A tyrosine in a loop between two helices was the landmark of this site, with acidic, basic and greasy side chains around it. It belonged to our target, coiled-coil-helix-coiled-coil-helix domain-containing protein 7 from Plakobranchidae, or possibly one domain of it.

The target sequence: MADDKQKHRFCDNQHKKSAYEAAMHFKNPCVKEHQMTMQCLDETGYDRAQCDKFYENYRNCKKFWSWITAERKRKGIKPHLPDPDDREAVKQEYIHLMHQT

The starting design, an 80-residue minibinder: NSSSSLSASVKELLSEIAEYAKEYEEQGDEENFKKKAKKIYKKLKKKGEAKKVKIAKRYVKLLLDLKKEDPDMFKYVLSQ

The two are predicted to dock like this:
């Protein structure tokens, strides 16, 4: 009971509290960014121009994790998309690599 | 949250458009989707529902753009 709706601010740091929620986030490292964009669209009557910052943030998140997943696949590292608990550490690793190009 | 900040009648409108967009996703027929959207705009204009026309056009444009730019977000928007 405590974890159904309160799960809820959950998107940020409680993802591993529920096997169901872990499965949802397993496939999409950008669920929070999706939700923020949709909230803005809903609040503005689907005025994309007012939500550009949120959409850009989501798009950048998606590009970043797509790049990470592709690099891990190329290197033979599994899982290709890191498990949620590992994502912060992997993110920091790849942020440094991104600056070395 | 069980409901958005949009009214029930707006949510019904967006659901109707979303169903046509799901057909578009399955069949690839963009022109048929646009044709169905135009029928909705005409009906809303006849009823004097200018705010709903505005929202509907924004939603349709968003879906058309996302289908090309970001199919994952397209599907996510439709699931809402």
């Amino acid at each position: 009971m405590a974890d159904d709706k309160q799960k809820h601010r959950f998107c940020d740091n409680q993802h591993k509290k529920s096997a169901y929620e872990a499965a949802m986030h397993f496939k999409n490292p950008c669920v929070k960014e999706h939700q923020m964009t949709m909230q803005c669209l809903d609040e503005t009557g689907y005025d994309r121009a007012q939500c550009d910052k949120f959409y850009e943030n989501y798009r950048n998140c998606k590009k970043f994790w797509s790049w990470i997943t592709a690099e891990r696949k190329r290197k033979g590292i599994k899982p290709h998309l890191p498990d949620p608990d590992d994502r912060e550490a992997v993110k920091q690793e790849y942020i440094h690599l991104m600056h070395q190009t | 949250n069980s409901s958005s900040s949009l009214s029930a009648s707006v949510k019904e409108l967006l659901s109707e458009i979303a169903e046509y967009a799901k057909e578009y996703e399955e069949q690839g027929d963009e022109e048929n989707f646009k044709k169905k959207a135009k029928k909705i705009y005409k009906k809303l204009k006849k009823k004097g529902e200018a705010k709903k026309v505005k929202i509907a056009k924004r939603y349709v444009k968003l879906l058309l753009d996302l289908k090309k730019e970001d199919p994952d977000m397209f599907k996510y928007v439709l699931s809402q």

Every structure and binding effect here was predicted; none was measured. Substitutions were always in the binder, and each mutant was built on, and compared with, the best design so far, which we'll call the baseline.

## Mutant 1: positions 6, 55, 73 and 76

We began with L6G+I55H+M73N+Y76Q. L6 had rested against the target's D42 and that landmark, Y46, while I55 grazed its G45. M73 had lain across target H34, T37, M38 and Y58, and Y76 across H34 and M38.

The predicted effect on binding was strongly unfavorable. No reliable complex emerged, perhaps because so much hydrophobic surface went at once.

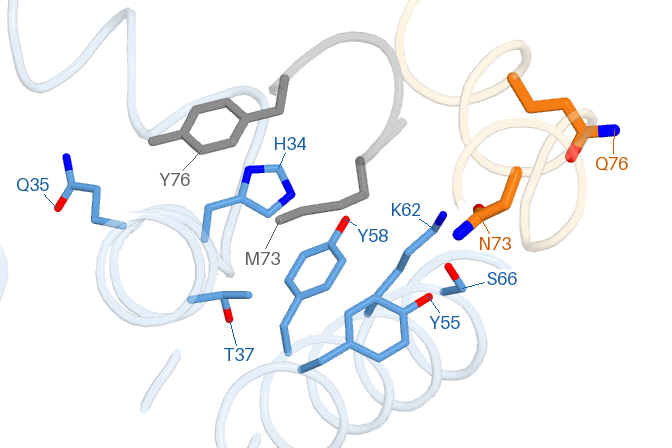
M73N+Y76Q overlaid on the baseline pose near target H34, T37 and Y58, with old side chains gray, new ones orange and target residues blue. Only one of the repeated predictions is pictured each time, with dashes for its possible hydrogen bonds; the text counts only contacts that most of the models share.

## Mutant 2: position 5

S5K replaced a loop serine that hydrogen-bonded to target D42.

Compared with the baseline, the mutant showed essentially no change in predicted affinity, and we left it behind. The lysine found no lasting partner, so the serine's bonds were apparently dispensable.

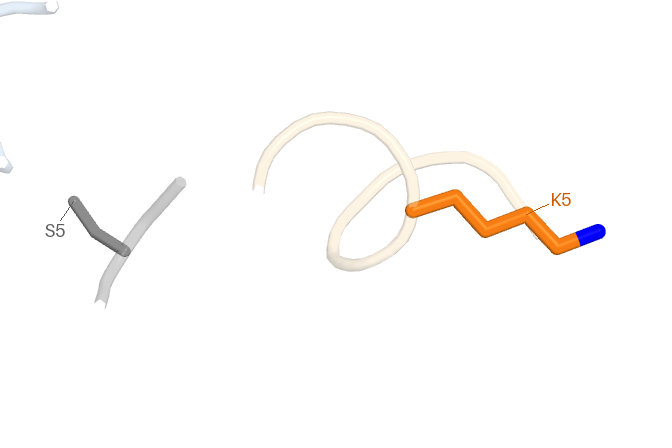
S5K, with the old binder overlaid on the new pose and no target residue close enough to draw.

## Mutant 3: positions 14, 65, 66 and 76

Next came L14F+D65E+L66I+Y76F. L14 had touched target Y46, D65 had formed a salt bridge with R48, L66 had brushed Y55, and Y76 had covered H34 and M38.

Honestly, this prediction looked like a step backward. The chemistry was conservative, but the binder's placement became uncertain, leaving no contacts to explain the loss.

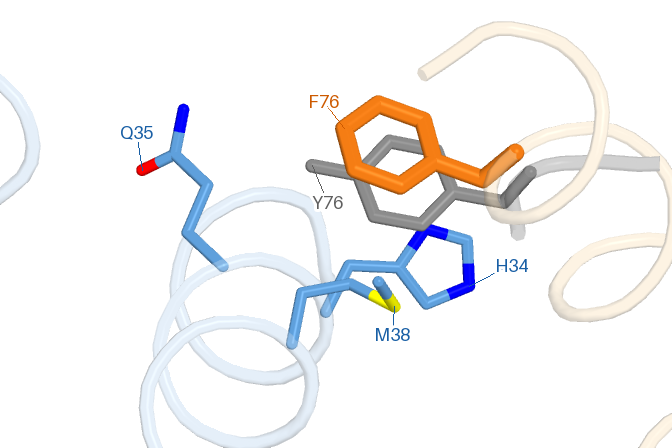
Y76F overlaid on the baseline pose beside target H34, Q35 and M38.

## Mutant 4: position 66

L66I then came alone, at the helix 3 leucine that just reached target Y55.

Carrying it, the binder was predicted to be weaker than the baseline. Isoleucine still only skimmed Y55, and binder Q80 lost its contact with target M38. Branching near the backbone may have suited this helix poorly, and could have contributed to the previous result.

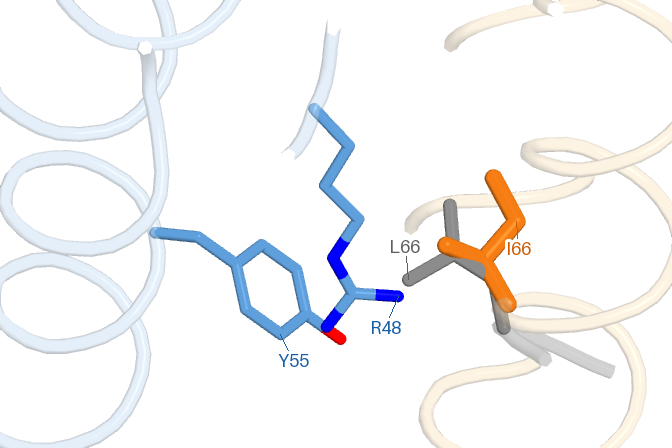
L66I beside target R48 and Y55.

## Mutant 5: positions 6, 14, 70 and 80

L6H+L14I+D70E+Q80M changed two leucines flanking target Y46, an aspartate paired with its K62, and the terminal glutamine lying on its M38.

The computed affinity went sharply down, with no trustworthy binding arrangement. Disturbing both leucines around the tyrosine was one plausible cause.

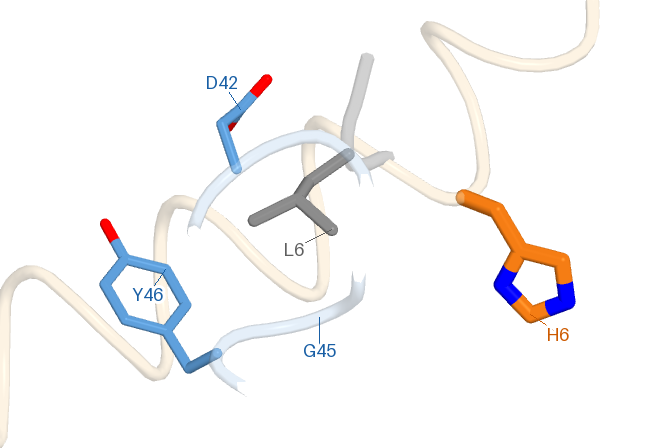
L6H overlaid on the baseline pose near target D42, G45 and Y46.

## Mutant 6: positions 66 and 69

In L66K+E69I, the old leucine had lightly touched target Y55, and the old glutamate had been salt-bridged to R48.

The pair was predicted to be unfavorable, and the docking was unresolved. Removing an acid and adding a base near an arginine probably made a poor electrostatic match.

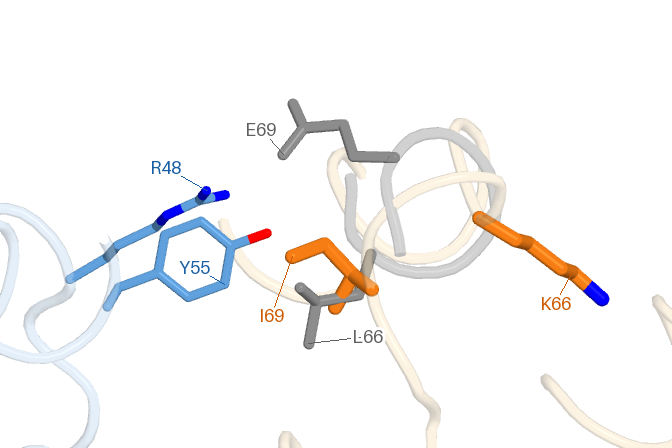
L66K+E69I overlaid on the baseline pose near target R48 and Y55.

## Mutant 7: positions 4, 69, 70 and 76

Then came S4E+E69Q+D70H+Y76H. S4 had hydrogen-bonded to target D42, E69 and D70 had paired with R48 and K62, and Y76 had leaned on H34 and M38.

Against the baseline, this binder showed a large loss of predicted affinity and no dependable pose. It gave up acids facing positive charges and put one near D42, any of which might have hurt.

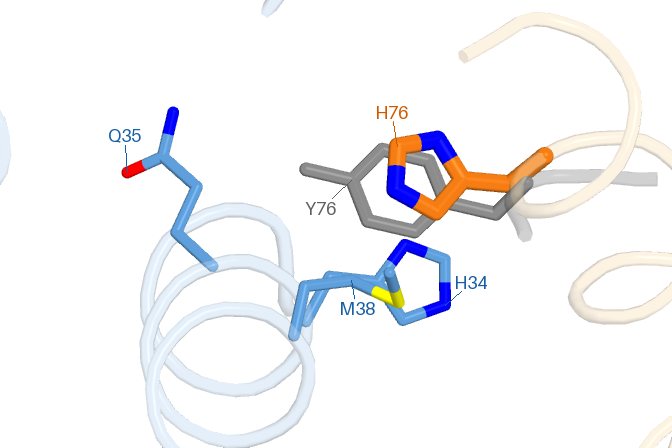
Y76H overlaid on the baseline pose beside target H34, Q35 and M38.

## Mutant 8: positions 6 and 70

L6T+D70E altered the leucine on target D42 and Y46, and the aspartate bridging to K62.

Frankly, the prediction looked like a long step backward, with no credible complex. Threonine offered less greasy surface and glutamate a longer reach, but their effects could not be separated.

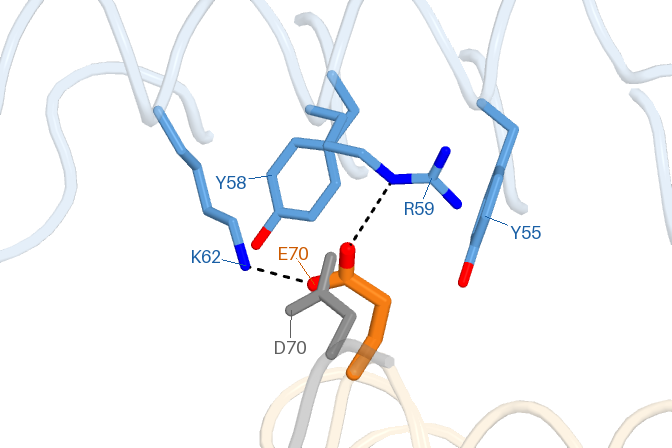
D70E near target Y55, Y58, R59 and K62.

## Mutant 9: positions 1, 6, 58 and 73

In N1Q+L6F+R58S+M73Y, N1 had lacked a regular partner, L6 had met target D42 and Y46, and M73 had spanned the patch around H34. R58 had bonded to the target's T44 backbone, lain along Y46 and paired with D47.

This binder was expected to be far weaker than the baseline, and could not be placed with any certainty. The new aromatic rings may have crowded the interface.

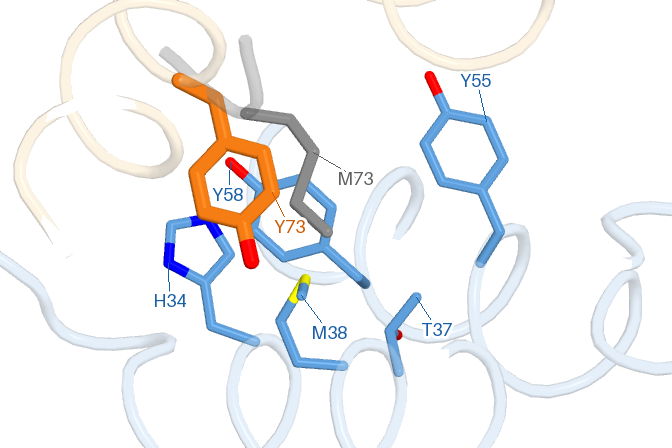
M73Y overlaid on the baseline pose among target H34, T37, M38, Y55 and Y58.

## Mutant 10: position 73

M73T changed only the helix 4 methionine that lay against target H34, T37, M38 and Y58.

Predicted affinity went up, and this became the baseline. Threonine hydrogen-bonded to H34 and nestled against it and Y55. Elsewhere, binder I55 settled onto target G45, and binder D70 bonded to Y55. A compact side chain with a hydroxyl seemingly allowed a better fit.

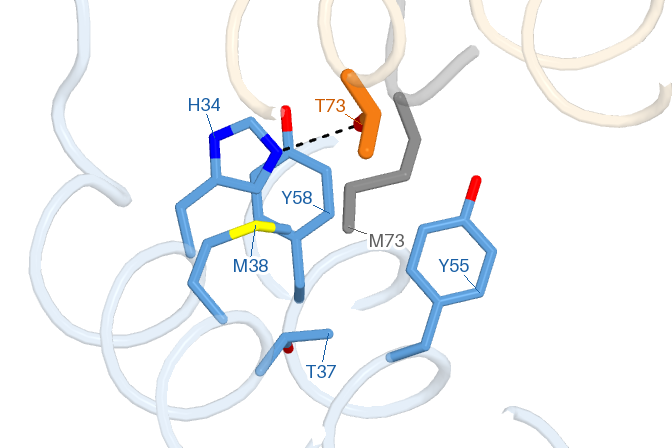
M73T among target H34, T37, M38, Y55 and Y58.

## Mutant 11: positions 58 and 77

Next was R58N+V77I. R58 now bonded to the backbone of target T44 and G45, besides touching Y46 and pairing with D47. V77 sat on target M38.

The computed effect was favorable, and both substitutions were carried forward. N58 gave up the salt bridge but kept the G45 bond and the Y46 contact. I77 stayed on M38, and binder L62 reached target L41. Snug fit may have mattered more than that charge pair.

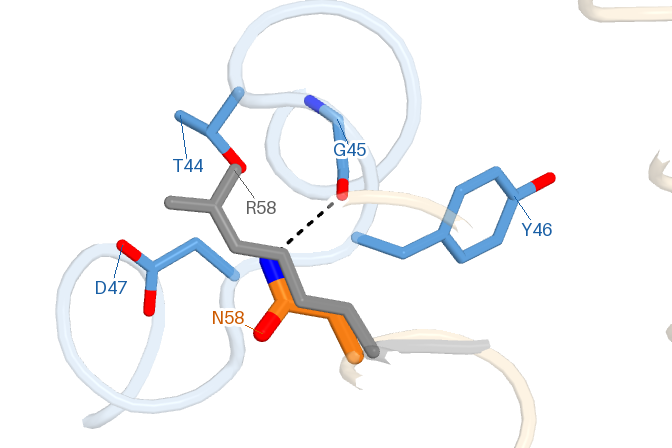
R58N beside target T44, G45, Y46 and D47.

## Mutant 12: positions 62 and 65

L62V+D65E shortened a leucine touching target L41, Y46 and R48, and lengthened an acid paired with R48.

Relative to the baseline, predicted affinity was about unchanged, so neither was adopted. V62 still met L41 and Y46, but E65 hardly reached R48. Binder E69 lost its salt bridge and L6 slipped off Y46, while T73 gained contact with M38, perhaps in partial compensation.

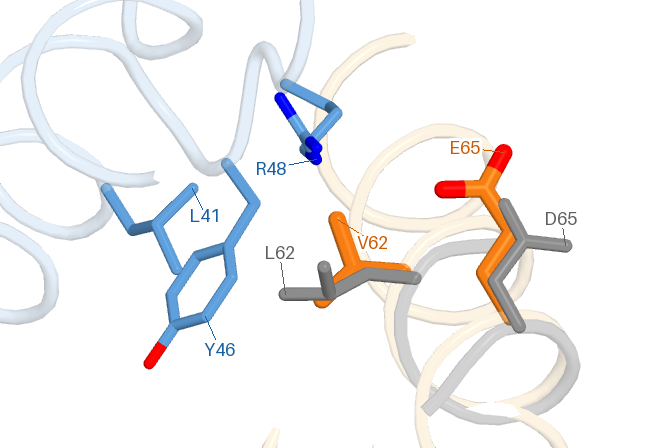
L62V+D65E near target L41, Y46 and R48.

## Mutant 13: positions 5, 58, 59 and 62

S5K+N58K+Y59W+L62Q replaced the serine bonded to target D42 and three helix 3 residues gathered around Y46. Of these, N58 also held the G45 backbone, and L62 touched L41 and R48.

This prediction looked like a major setback, with no convincing pose. Since S5K had been neutral earlier, rebuilding the tyrosine's surroundings was the likelier cause.

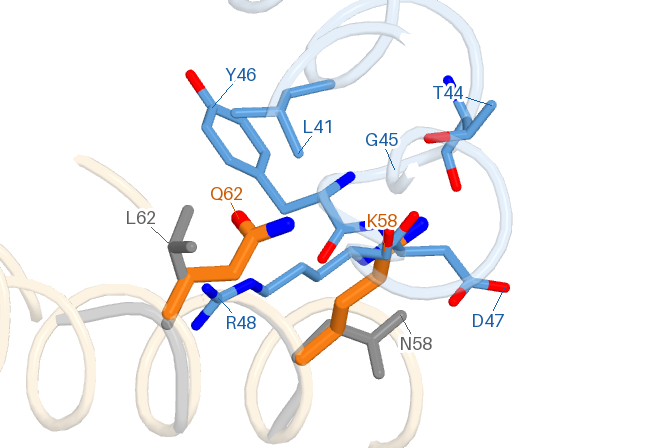
N58K+L62Q overlaid on the baseline pose near target L41, G45, Y46 and R48.

## Mutant 14: positions 58 and 73

N58R+T73M restored two original residues, replacing side chains hydrogen-bonded to the target's G45 backbone and H34.

Carrying them, the binder was modelled as much weaker than the baseline. R58 regained its salt bridge with D47, and M73 spread over H34, T37, Y55 and Y58, but both hydrogen bonds disappeared. That suggested the shorter polar pair fitted better, and that I77 alone could not sustain the gains.

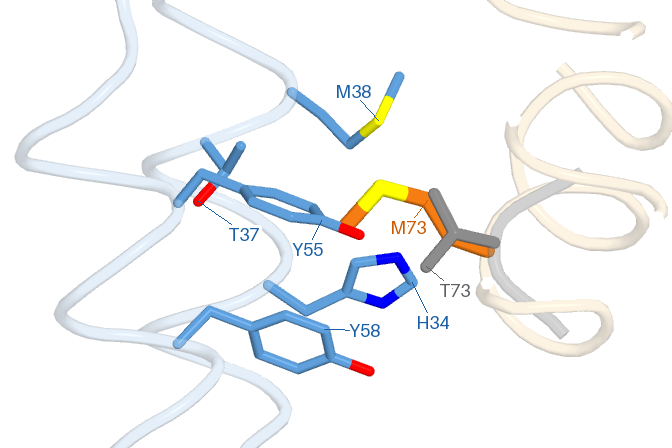
T73M among target H34, T37, M38, Y55 and Y58.

## Mutant 15: positions 62, 65, 66 and 76

Then came L62V+D65E+L66F+Y76S. L62 had touched target L41, Y46 and R48, D65 had paired with R48, and L66 had grazed Y55. Y76 had covered target M24, H34 and M38.

The computed affinity rose, and all four entered the baseline. F66 lay against R48 and Y55, E65 kept the salt bridge, and V62 and S76 made only glancing contact. Binder I77 reached L41 and Q80 bonded to the M38 backbone, although L6 left Y46 and T73 no longer pressed on H34.

Because L62V+D65E had been neutral, the gain probably needed L66F, Y76S or both. An aromatic ring between an arginine and a tyrosine was an appealing explanation, but it was never tested alone.

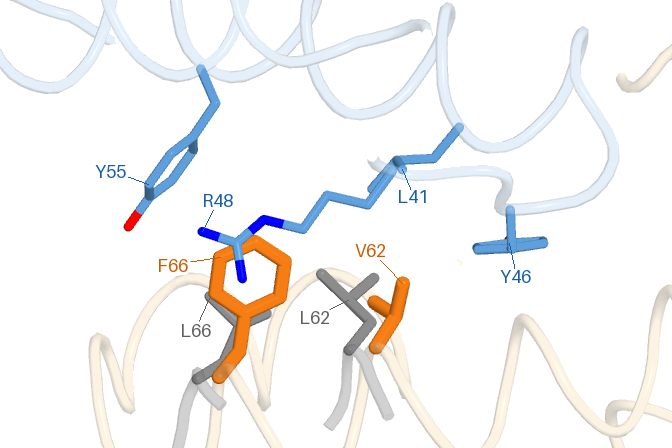
L62V+L66F near target L41, Y46, R48 and Y55.

## Mutant 16: positions 6 and 70

L6F+D70Y changed a leucine now resting only on target D42, and an aspartate that touched and hydrogen-bonded to Y55.

The predicted effect was heavily unfavorable, and the pose became unreliable. Either ring might have been too bulky. Every mutant altering L6 or D70 had fared badly, though always with other substitutions present.

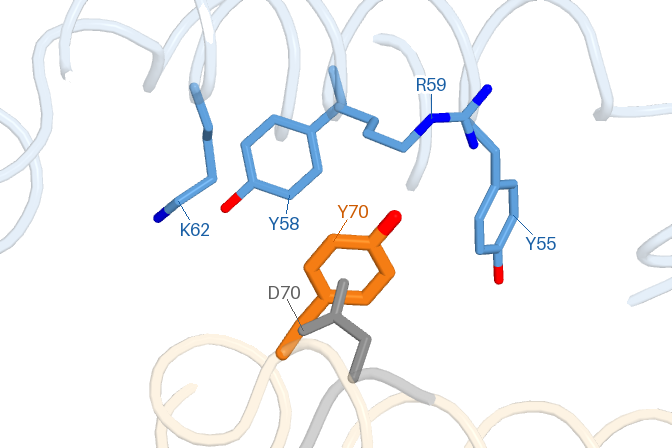
D70Y near target Y55, Y58, R59 and K62.

## Mutant 17: position 65

E65R reversed the charge of a glutamate salt-bridged to target R48.

Compared with the baseline, the mutant lost predicted affinity. R65 lay against R48, positive beside positive. Binder V62 moved onto Y46, but F66 and E69 both lost R48, and Q80 lost its bond to M38. Repulsion likely unsettled the whole cluster.

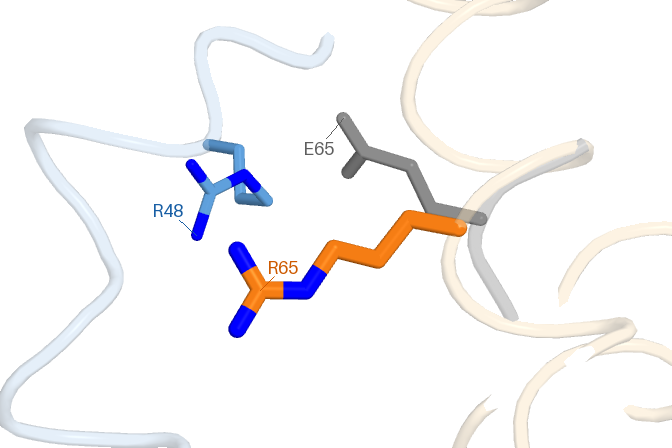
E65R beside target R48.

## What the predictions favored

The best design was mutant 15, carrying R58N+L62V+D65E+L66F+M73T+Y76S+V77I. It had a confidently modelled interface and was predicted to bind far better than the start.

Its sequence: NSSSSLSASVKELLSEIAEYAKEYEEQGDEENFKKKAKKIYKKLKKKGEAKKVKIAKNYVKVLLEFKKEDPDTFKSILSQ

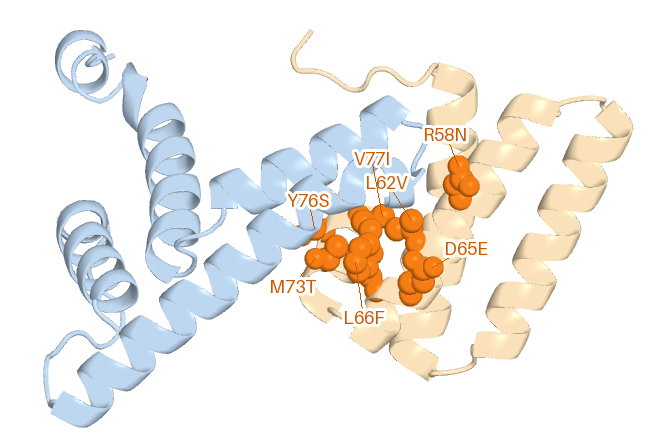
The final complex, with the target pale blue, the binder pale orange and side chains that differ from the start as orange spheres.

Around target Y46, the predictions favored hydrophobic support from binder L14 and Y59, with a short amide at 58 bonding to the neighboring G45 backbone. At target R48, they favored acids at binder 65 and 69, with phenylalanine at 66 reaching across to Y55. Binder D70 supplied a hydrogen bond to that same Y55.

At target H34, they preferred threonine over methionine at binder 73. Binder I77 covered the greasy M38 and L41, with Q80 bonding nearby, while small residues were tolerated at 62 and 76.

They argued against positive charge facing R48, isoleucine at 66, and a return to long side chains at 58 and 73 together. More tentatively, they favored leaving L6 and D70 alone and avoiding wholesale changes around Y46.